Designing an antibody Fv against a BON domain protein

The starting design is an antibody Fv modelled on a BON domain-containing protein from Mycoplana dimorpha. Structures and binding outcomes alike come from prediction, not measurement. Numbering runs sequentially along each chain; binder residues are marked HC (heavy chain) or LC (light chain), and unmarked residues are the target's.

Target: MNADMSPDRGVDHLGLVESVRCALAMSPDIELAGIEVEAQGNDIVLRGTCRSALGAATARRIAEEIAGPEHVHTVIIIARDDDR

Starting design: VH: EVQLQQSGPELVQPGASVKISCKTSGYDFTKYLMHWVKQSHGKSLEWIGGILPGYDAASYKQSFKDKATLTVDKSSSTAYMELNSLTSEDSAVYYCATEGFDYWGQGTLVTVSA VL: DILLTQSPAILSVSPGERVSFSCRASQSVGRWLHWFQQRINGSPRLLIEYATNLASGIPSRFSGSGSGTDFTLTINSVESEDIADYYCQQENSDSVTFGSGTKLEIK

The predicted pose of the binder on its target:
């Protein structure tokens, strides 16, 4: 309870969001640069579309390296793989 | 403590199918991708594919798209790989591994006999 | 797919020697290159992640270096328990690739 009552500074949230955006943009896979990054409370939310399960996992892992695994959530659509 | 326990060895005939299980514990199974890897005797490791259990969505190496099917049972935190139309080229040890490859199953030997 | 070429295929060294393993990627992978050890009859074991970071529980005699296309794993003083096969591995959003491997033997 008390840890949740600590105020969050907007600068810290914007810093984490921008760091994650930069990391996704600098990824060798340009698909990940299209993932939107949002702050939600103390957490980071990734939104967008990936072409594969591996891509979605990669985006989340990049964000987790910066923000911590407990603070990253994904709302990612994995596009259907018609080559299956 | 993260653990991956695979099903036991399989001796099968050509043309058959086999389904290997990988039961997990100690981490959030639904959040992270589970990899599957093939290693033929005396050879390097070959990635087959991976599955994100929360999405029930899999990625496959192109050479395995028609050979392997990855599934999960979220309620038991278990991943499965089915190999179809087995030939001697499919004889190998098969591993499951966590998303970062920091934890591996013990391997499942599949032997396809003539 | 990215090709990872490891050389040489076999390294033979004496105990206590410094040994280096080479991995070359067919295109830049940044620092997204990892190293594994596999002892006989064992599962692969993560040694180094992101080119240079020692994995949990791995002895400090192991180290990694490189970025882009050329990577090196080094054991600064080989011990008998280091007899194993060593693999590099990379991952991007399309695929995972393992190198061909280098076998370490003790003379």
């Amino acid at each position: 309870m008390n840890a949740d009552m600590s105020p969050d500074r907007g600068v810290d949230h914007l810093g984490l969001v921008e760091s994650v955006r930069c990391a996704l943009a600098m990824s060798p896979d340009i698909e990940l640069a299209g993932i939107e990054v949002e702050a939600q409370g103390n957490d980071i939310v990734l939104r967008g579309t990936c072409r594969s399960a591996l891509g979605a996992a990669t985006a989340r892992r990049i964000a987790e390296e910066i923000a911590g695994p407990e603070h990253v959530h994904t709302v990612i659509i994995i596009a259907r793989d018609d080559d299956r | 403590e993260v653990q991956l326990q695979q099903s036991g060895p399989e001796l099968v005939q050509p043309g058959a199918s086999v389904k290997i299980s990988c039961k997990t514990s100690g981490y959030d199974f639904t959040k992270y991708l589970m990899h599957w890897v093939k290693q033929s005797h005396g050879k390097s490791l070959e990635w087959i594919g991976g599955i994100l259990p929360g999405y029930d969505a899999a990625s496959y190496k192109q050479s395995f798209k028609d050979k392997a099917t990855l599934t999960v049972d979220k309620s038991s935190s278990t991943a499965y790989m089915e190999l179809n139309s087995l030939t001697s080229e499919d004889s190998a040890v098969y591993y499951c591994a966590t998303e970062g490859f920091d934890y591996w199953g013990q391997g499942t030997l599949v032997t396809v006999s003539a | 797919d990215i090709l990872l070429t490891q050389s040489p295929a076999i390294l033979s060294v004496s105990p206590g020697e410094r040994v280096s393993f080479s991995c070359r990627a067919s295109q830049s992978v940044g620092r997204w290159l990892h190293w594994f050890q596999q002892r006989i009859n064992g599962s692969p074991r993560l040694l180094i992640e992101y080119a240079t970071n020692l994995a949990s529980g791995i002895p400090s005699r192991f180290s990694g270096s490189g970025s882009g296309t050329d990577f090196t794993l080094t054991i600064n003083s080989v011990e008998s328990e280091d007899i194993a096969d060593y693999y590099c591995q990379q991952e991007n959003s399309d695929s995972v690739t393992f190198g061909s491997g280098t076998k370490l033997e003790i003379k």

The Fv sits along a target helix. At one end, HC Leu33, Trp47 and Leu52 cover the nonpolar patch of Ala53, Leu54 and Ala57. Farther along, HC Glu99 forms salt bridges with Arg60 and Arg61, LC Glu91 with Arg61, and HC Lys31 with Glu64. Each round below is compared with the working design, the best so far.

The first round pairs HC Y55F with LC S93F, which likely makes a looser binder. HC Phe55 packs on Ile76 and Ile78 but lacks tyrosine's hydrogen bonds to Thr74 and the Ile76 backbone. LC Phe93 still rests on Asp29 but no longer hydrogen-bonds to it or Ser52. Either loss could be responsible.

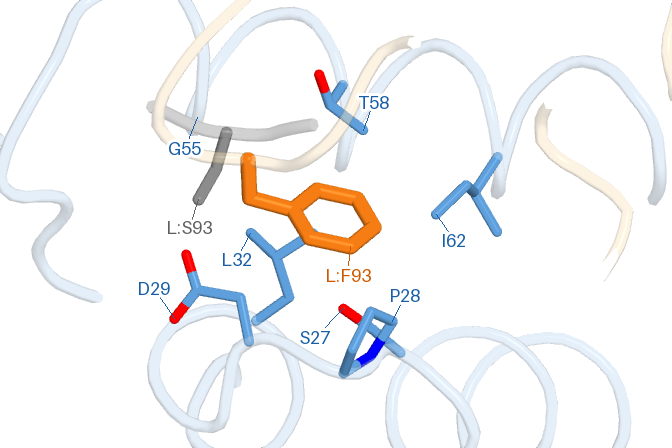
LC S93F near target Asp29, with the old side chain gray, the new one orange and target residues blue. The close-ups each come from a single predicted structure, whose polar contacts are dashed; the description keeps to bonds found in a majority of the models.

The combination of HC L33V with LC W32Y, E91S and S93N is predicted to reduce affinity sharply. The model cannot place this variant reliably. The original residues covered the nonpolar patch, Thr58 and Ile62, and bonded to Arg61 and Asp29, so several anchors are at risk together.

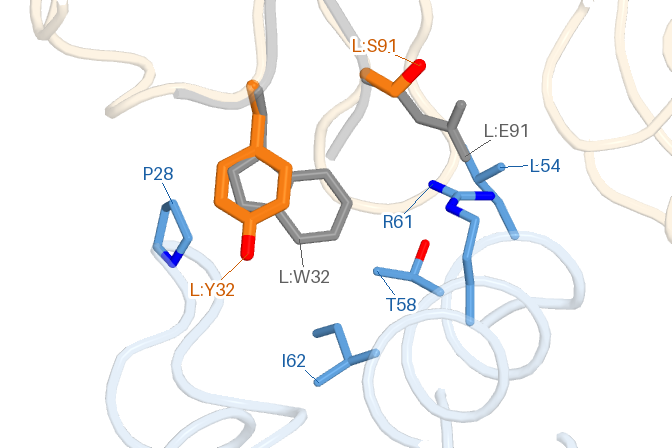
LC W32Y and E91S laid onto the earlier pose, near target Thr58, Arg61 and Ile62.

Grafting HC K31R and LC G30N onto the working design improves its predicted grip. HC Arg31 keeps the Glu64 salt bridge and the hydrogen bond to the Pro69 backbone, and adds one to the Val72 backbone. Arginine's extra hydrogen-bond donors may outweigh its closeness to the like-charged Arg60. LC Asn30 grazes Met26, where glycine made no lasting contact. Both substitutions are carried forward.

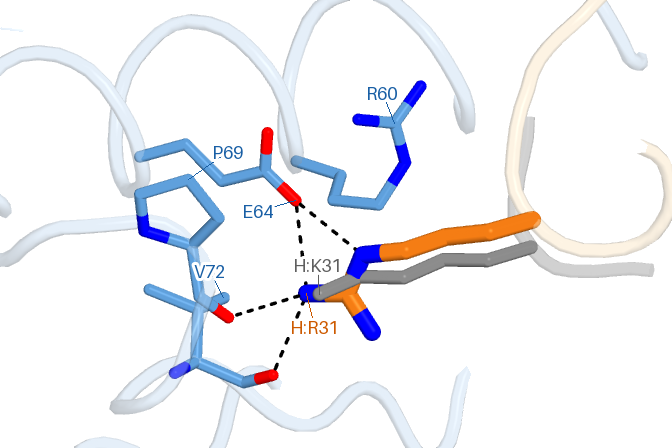
HC K31R with target Arg60, Glu64, Pro69 and Val72.

Following HC L52D and LC N92F, predicted binding falls steeply. No dependable pose emerges. HC Leu52 lay against Ala53 and Ala57, which offer a carboxylate no side-chain partner. LC Asn92 only brushed Leu54, though a bulky replacement could also interfere.

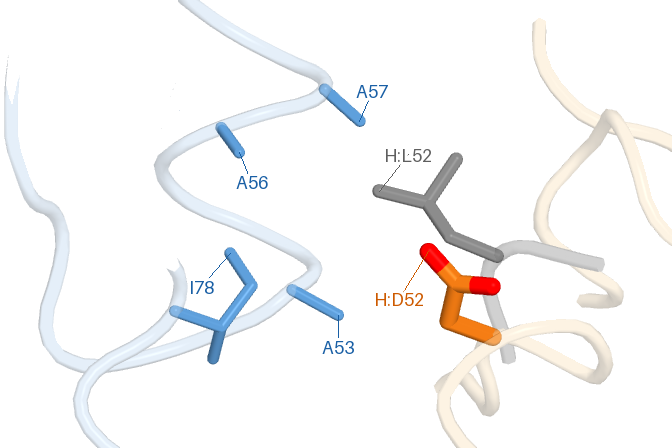
HC L52D near target Ala53, Ala56 and Ala57.

With HC L33R and Y55G, the binder is expected to bind far worse. Its placement is again uncertain. Arginine would plausibly bury a charge against the nonpolar patch, while glycine has no side chain to reach Thr74, Ile76 or Ile78.

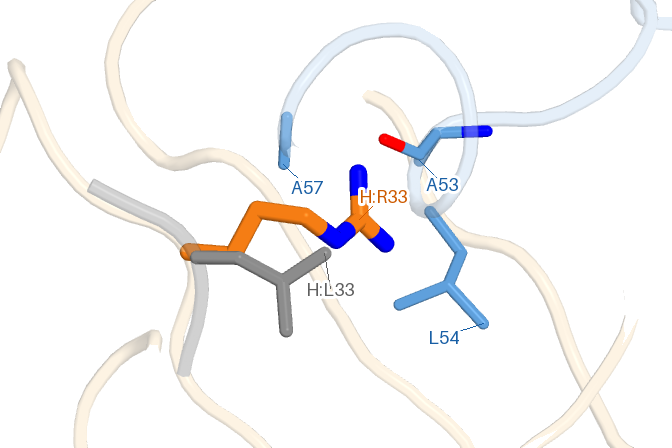
HC L33R laid onto the earlier pose, with target Ala53, Leu54 and Ala57.

Next is HC Y32F alone, and predicted binding worsens greatly. The ring stays on Arg60 but loses both its packing and its hydrogen bond with Glu64. Elsewhere, LC Glu91 leaves Leu54, and LC Asp94 comes close to the like-charged Asp29. Only a hydroxyl has been removed, suggesting that it helps seat the wider interface.

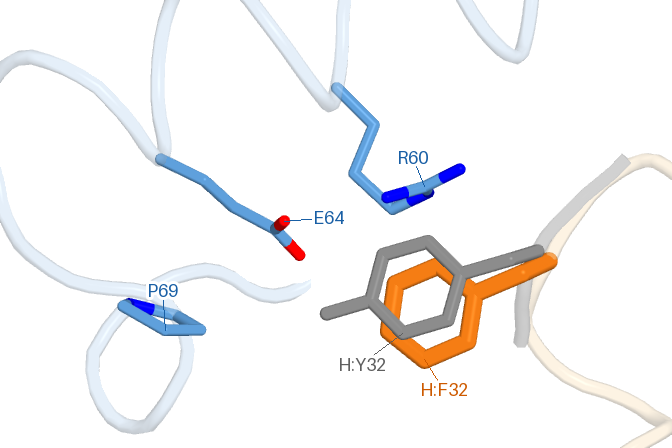
HC Y32F with target Arg60 and Glu64.

HC Y32R, L52Y and Y55R with LC D94S likely make a much looser binder. The Fv adopts a different pose. HC Arg32 finds no stable partner, HC Tyr52 moves to Arg47, Gly48 and Ile77, and HC Arg55 pairs with Glu36. LC Ser94 lacks the aspartate's salt bridge to Arg51. The new contacts apparently cannot replace the old hold on the helix.

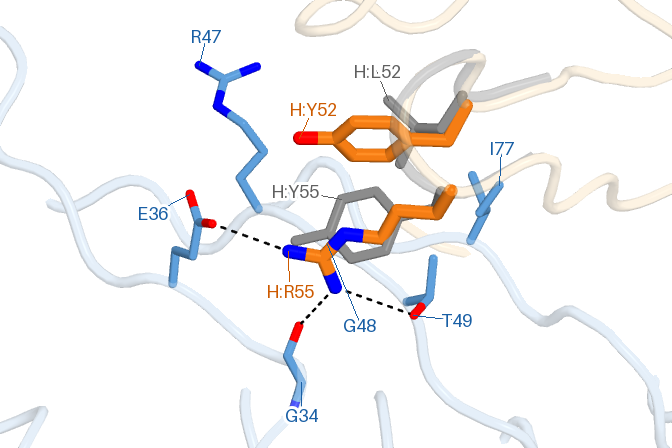
HC Y55R and L52Y, with the old binder laid onto the new pose, near target Glu36, Arg47, Gly48 and Ile77.

HC L52R by itself is computed to be strongly affinity-reducing. The pose changes here too, and arginine merely skims Gly34 and Thr49. A long, charged side chain probably cannot fit where leucine met Ala53 and Ala57.

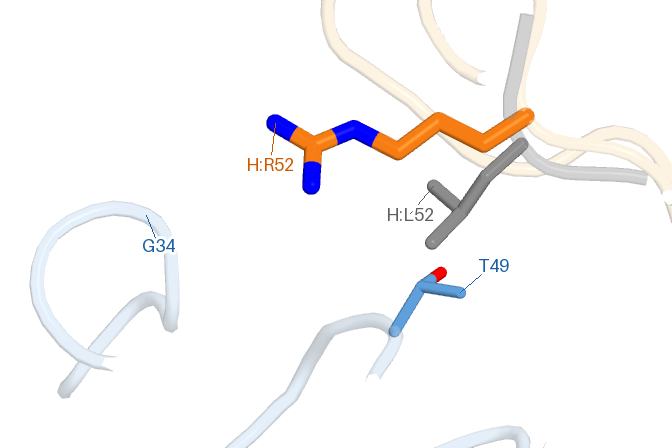
HC L52R, with the old binder laid onto the new pose, near target Gly34 and Thr49.

Adding HC Y32Q, L52M and G100K with LC S95Y greatly loosens the predicted grip. HC Gln32 loses Glu64 and hardly reaches Arg60, while HC Met52 keeps Ala53 but not Ala57. HC Lys100 lies against Arg61, another positive side chain, and LC Tyr95 only grazes Leu54, as serine did. Losing the tyrosine is a likely contributor, given the HC Y32F result.

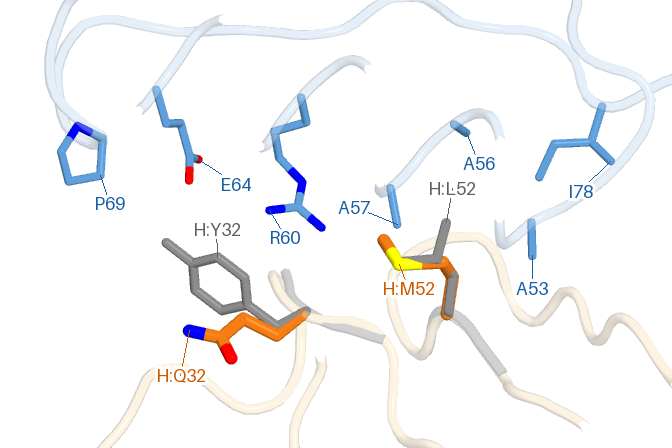
HC L52M and Y32Q with target Ala53, Ala57, Arg60 and Glu64.

After HC S59D, predicted binding is enhanced. Aspartate keeps serine's hydrogen bonds to the Ala53 and Leu54 backbone, packs on Ser52 and Ala53, and adds a salt bridge to Arg80. The HC Ala58 backbone also bonds to Arg80, and LC Trp32 reaches Ser27. The exposed backbone NH groups at the start of a helix welcome negative charge, which, with Arg80 nearby, may explain the gain. This substitution joins the working design.

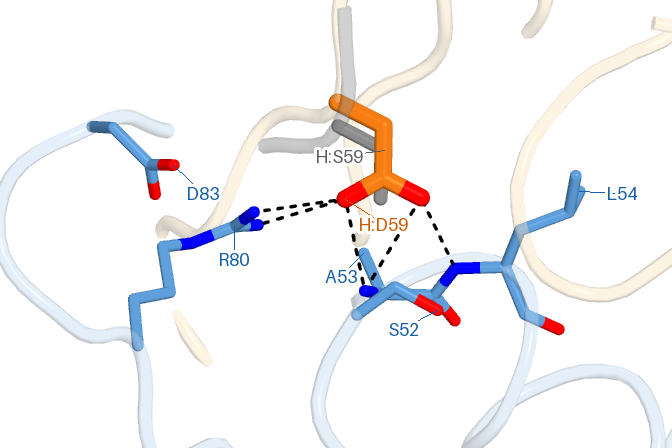
HC S59D with target Ser52, Ala53, Leu54 and Arg80.

With HC L33F, Y55R and G100T plus LC D94S, the binder is expected to bind better. HC Phe33 covers the same patch as leucine, perhaps more fully. HC Arg55 loses Thr74 but keeps Ile78 and the Ile76 backbone bond. HC Thr100 brushes Arg61, and LC Ser94 lightly touches Ser52 and Leu54. LC Glu91 gains a hydrogen bond to Thr58, and LC Ser93 a backbone bond to Gly55. All four substitutions are kept, though none can be credited alone. HC Y55R and LC D94S also appeared in a much poorer variant, showing how little a grouped result says about each member.

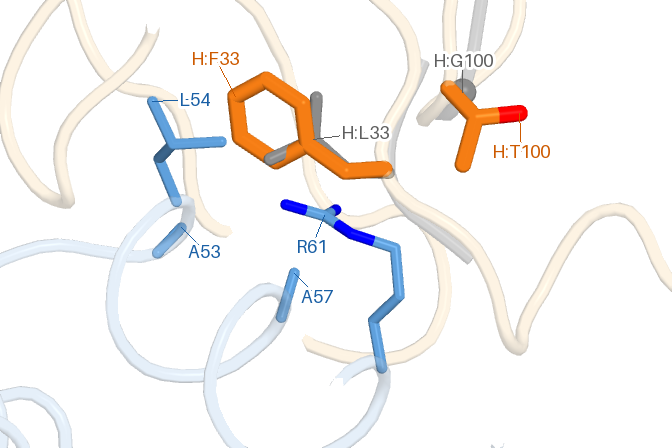
HC L33F and G100T with target Ala53, Leu54, Ala57 and Arg61.

Then come HC F33Y and D59T with LC Y50L and S94F, and predicted binding drops a long way. The pose shifts. HC Tyr33 still covers the patch, but HC Thr59 gives up Arg80 and the Ala53 backbone, and LC Leu50 loses tyrosine's hydrogen bond to Glu65. LC Phe94 packs on Arg51, seemingly too little to offset the lost polar contacts.

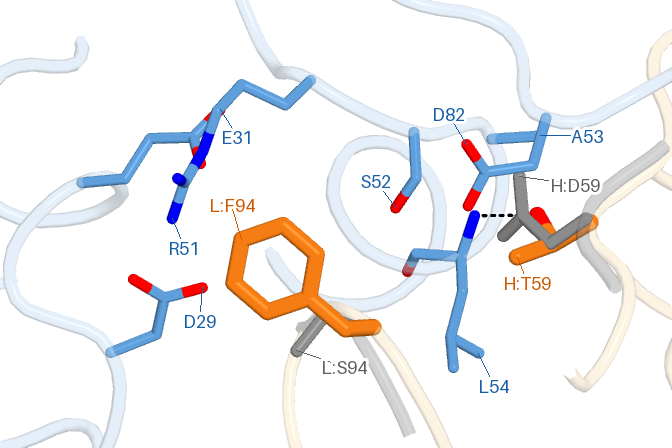
HC D59T and LC S94F near target Arg51, Ala53 and Leu54.

HC E99L with LC V96P likely makes a far looser binder. The Fv settles in another pose, with HC Leu99 just reaching Asp12 and LC Pro96 losing valine's light touch on Leu54. Leucine cannot form glutamate's salt bridges to Arg60 and Arg61, the more obvious suspect.

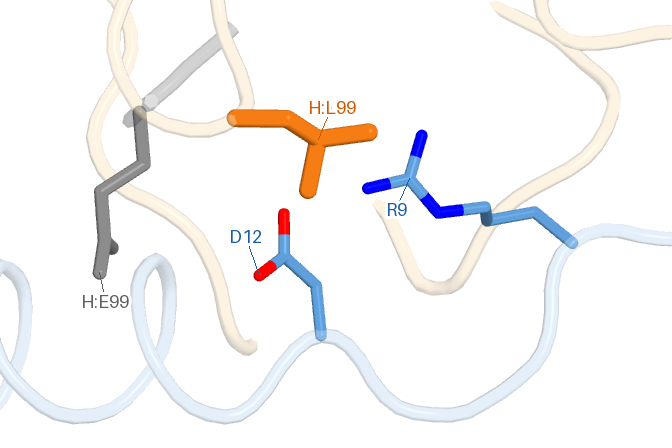
HC E99L, with the old binder laid onto the new pose, near target Arg9 and Asp12.

The variant carrying HC R31N and F33I with LC E91L and S94D has much lower predicted affinity. HC Ile33 retains the patch, but HC Asn31 loses Glu64, Pro69 and Val72, and LC Leu91 cannot bond to Thr58 or Arg61. LC Asp94 pairs with Arg51 while approaching the like-charged Asp29. The lost salt bridges plausibly dominate.

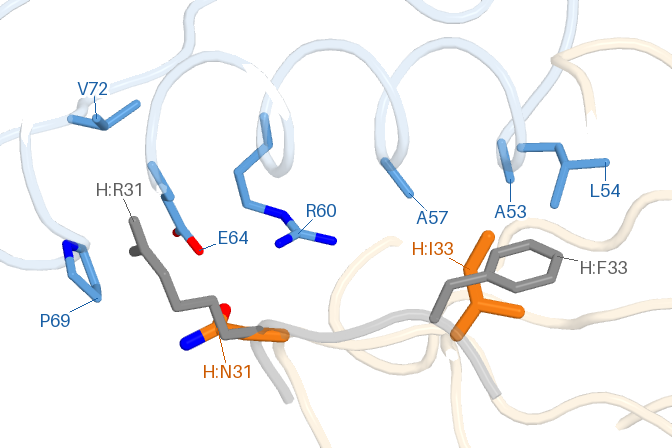
HC F33I and R31N with target Ala53, Leu54, Ala57 and Glu64.

Introducing HC H35L and LC E91A markedly weakens the modelled grip. HC Leu35 loses histidine's faint contact with Leu54. LC Ala91 gives up the bonds to Thr58 and Arg61, and LC Trp32 comes away from Ser27, Pro28 and Thr58. The glutamate may therefore steady the neighboring light-chain contacts too.

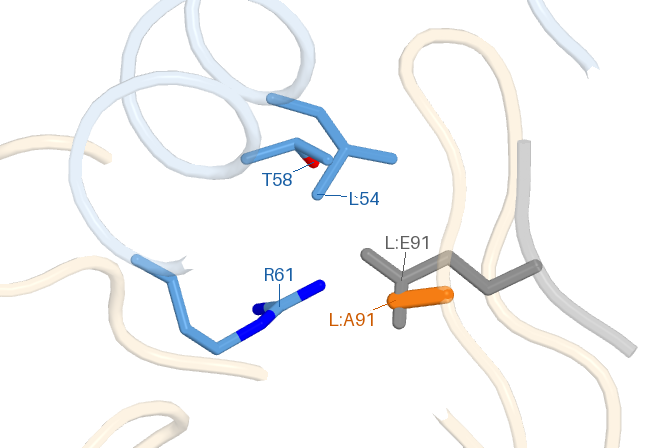
LC E91A with target Leu54, Thr58 and Arg61.

The best design overall carries HC K31R, L33F, Y55R, S59D and G100T with LC G30N and D94S. It is predicted to bind far better than the start, with a confidently modelled interface.

Final design: VH: EVQLQQSGPELVQPGASVKISCKTSGYDFTRYFMHWVKQSHGKSLEWIGGILPGRDAADYKQSFKDKATLTVDKSSSTAYMELNSLTSEDSAVYYCATETFDYWGQGTLVTVSA VL: DILLTQSPAILSVSPGERVSFSCRASQSVNRWLHWFQQRINGSPRLLIEYATNLASGIPSRFSGSGSGTDFTLTINSVESEDIADYYCQQENSSSVTFGSGTKLEIK

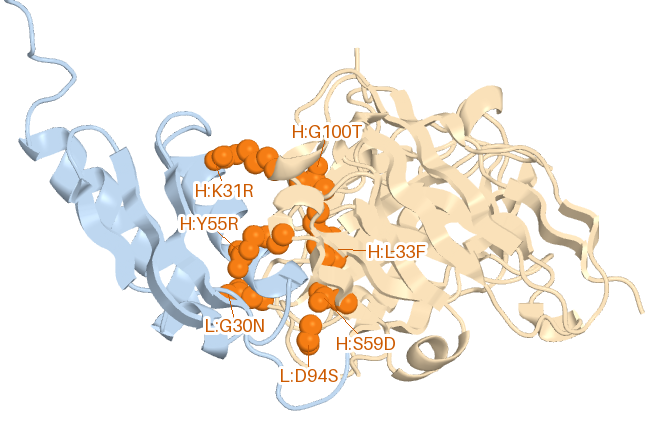
The final complex, with the target pale blue, the binder pale orange and side chains that differ from the start as orange spheres.

The predictions favor nonpolar cover over Ala53, Leu54 and Ala57, supplied by HC Phe33, Trp47 and Leu52, with matched charges around it. Acids suit HC 59, facing the helix start and Arg80, and HC 99 and LC 91, facing the helix's arginines. Glu64 is well served by arginine at HC 31 and tyrosine, with its hydroxyl, at HC 32. At the edges, the best design keeps LC Trp32 on Thr58 and Ile62, LC Ser93 bonded to Asp29, LC Tyr50 bonded to Glu65, and a hydrogen-bond donor at HC 55 for the Ile76 backbone.

The clearest single changes to avoid are removing the HC Tyr32 hydroxyl and placing arginine at HC 52. Grouped substitutions also argue, less directly, against other charges on the nonpolar patch and against replacing the glutamates at HC 99 and LC 91 with uncharged residues.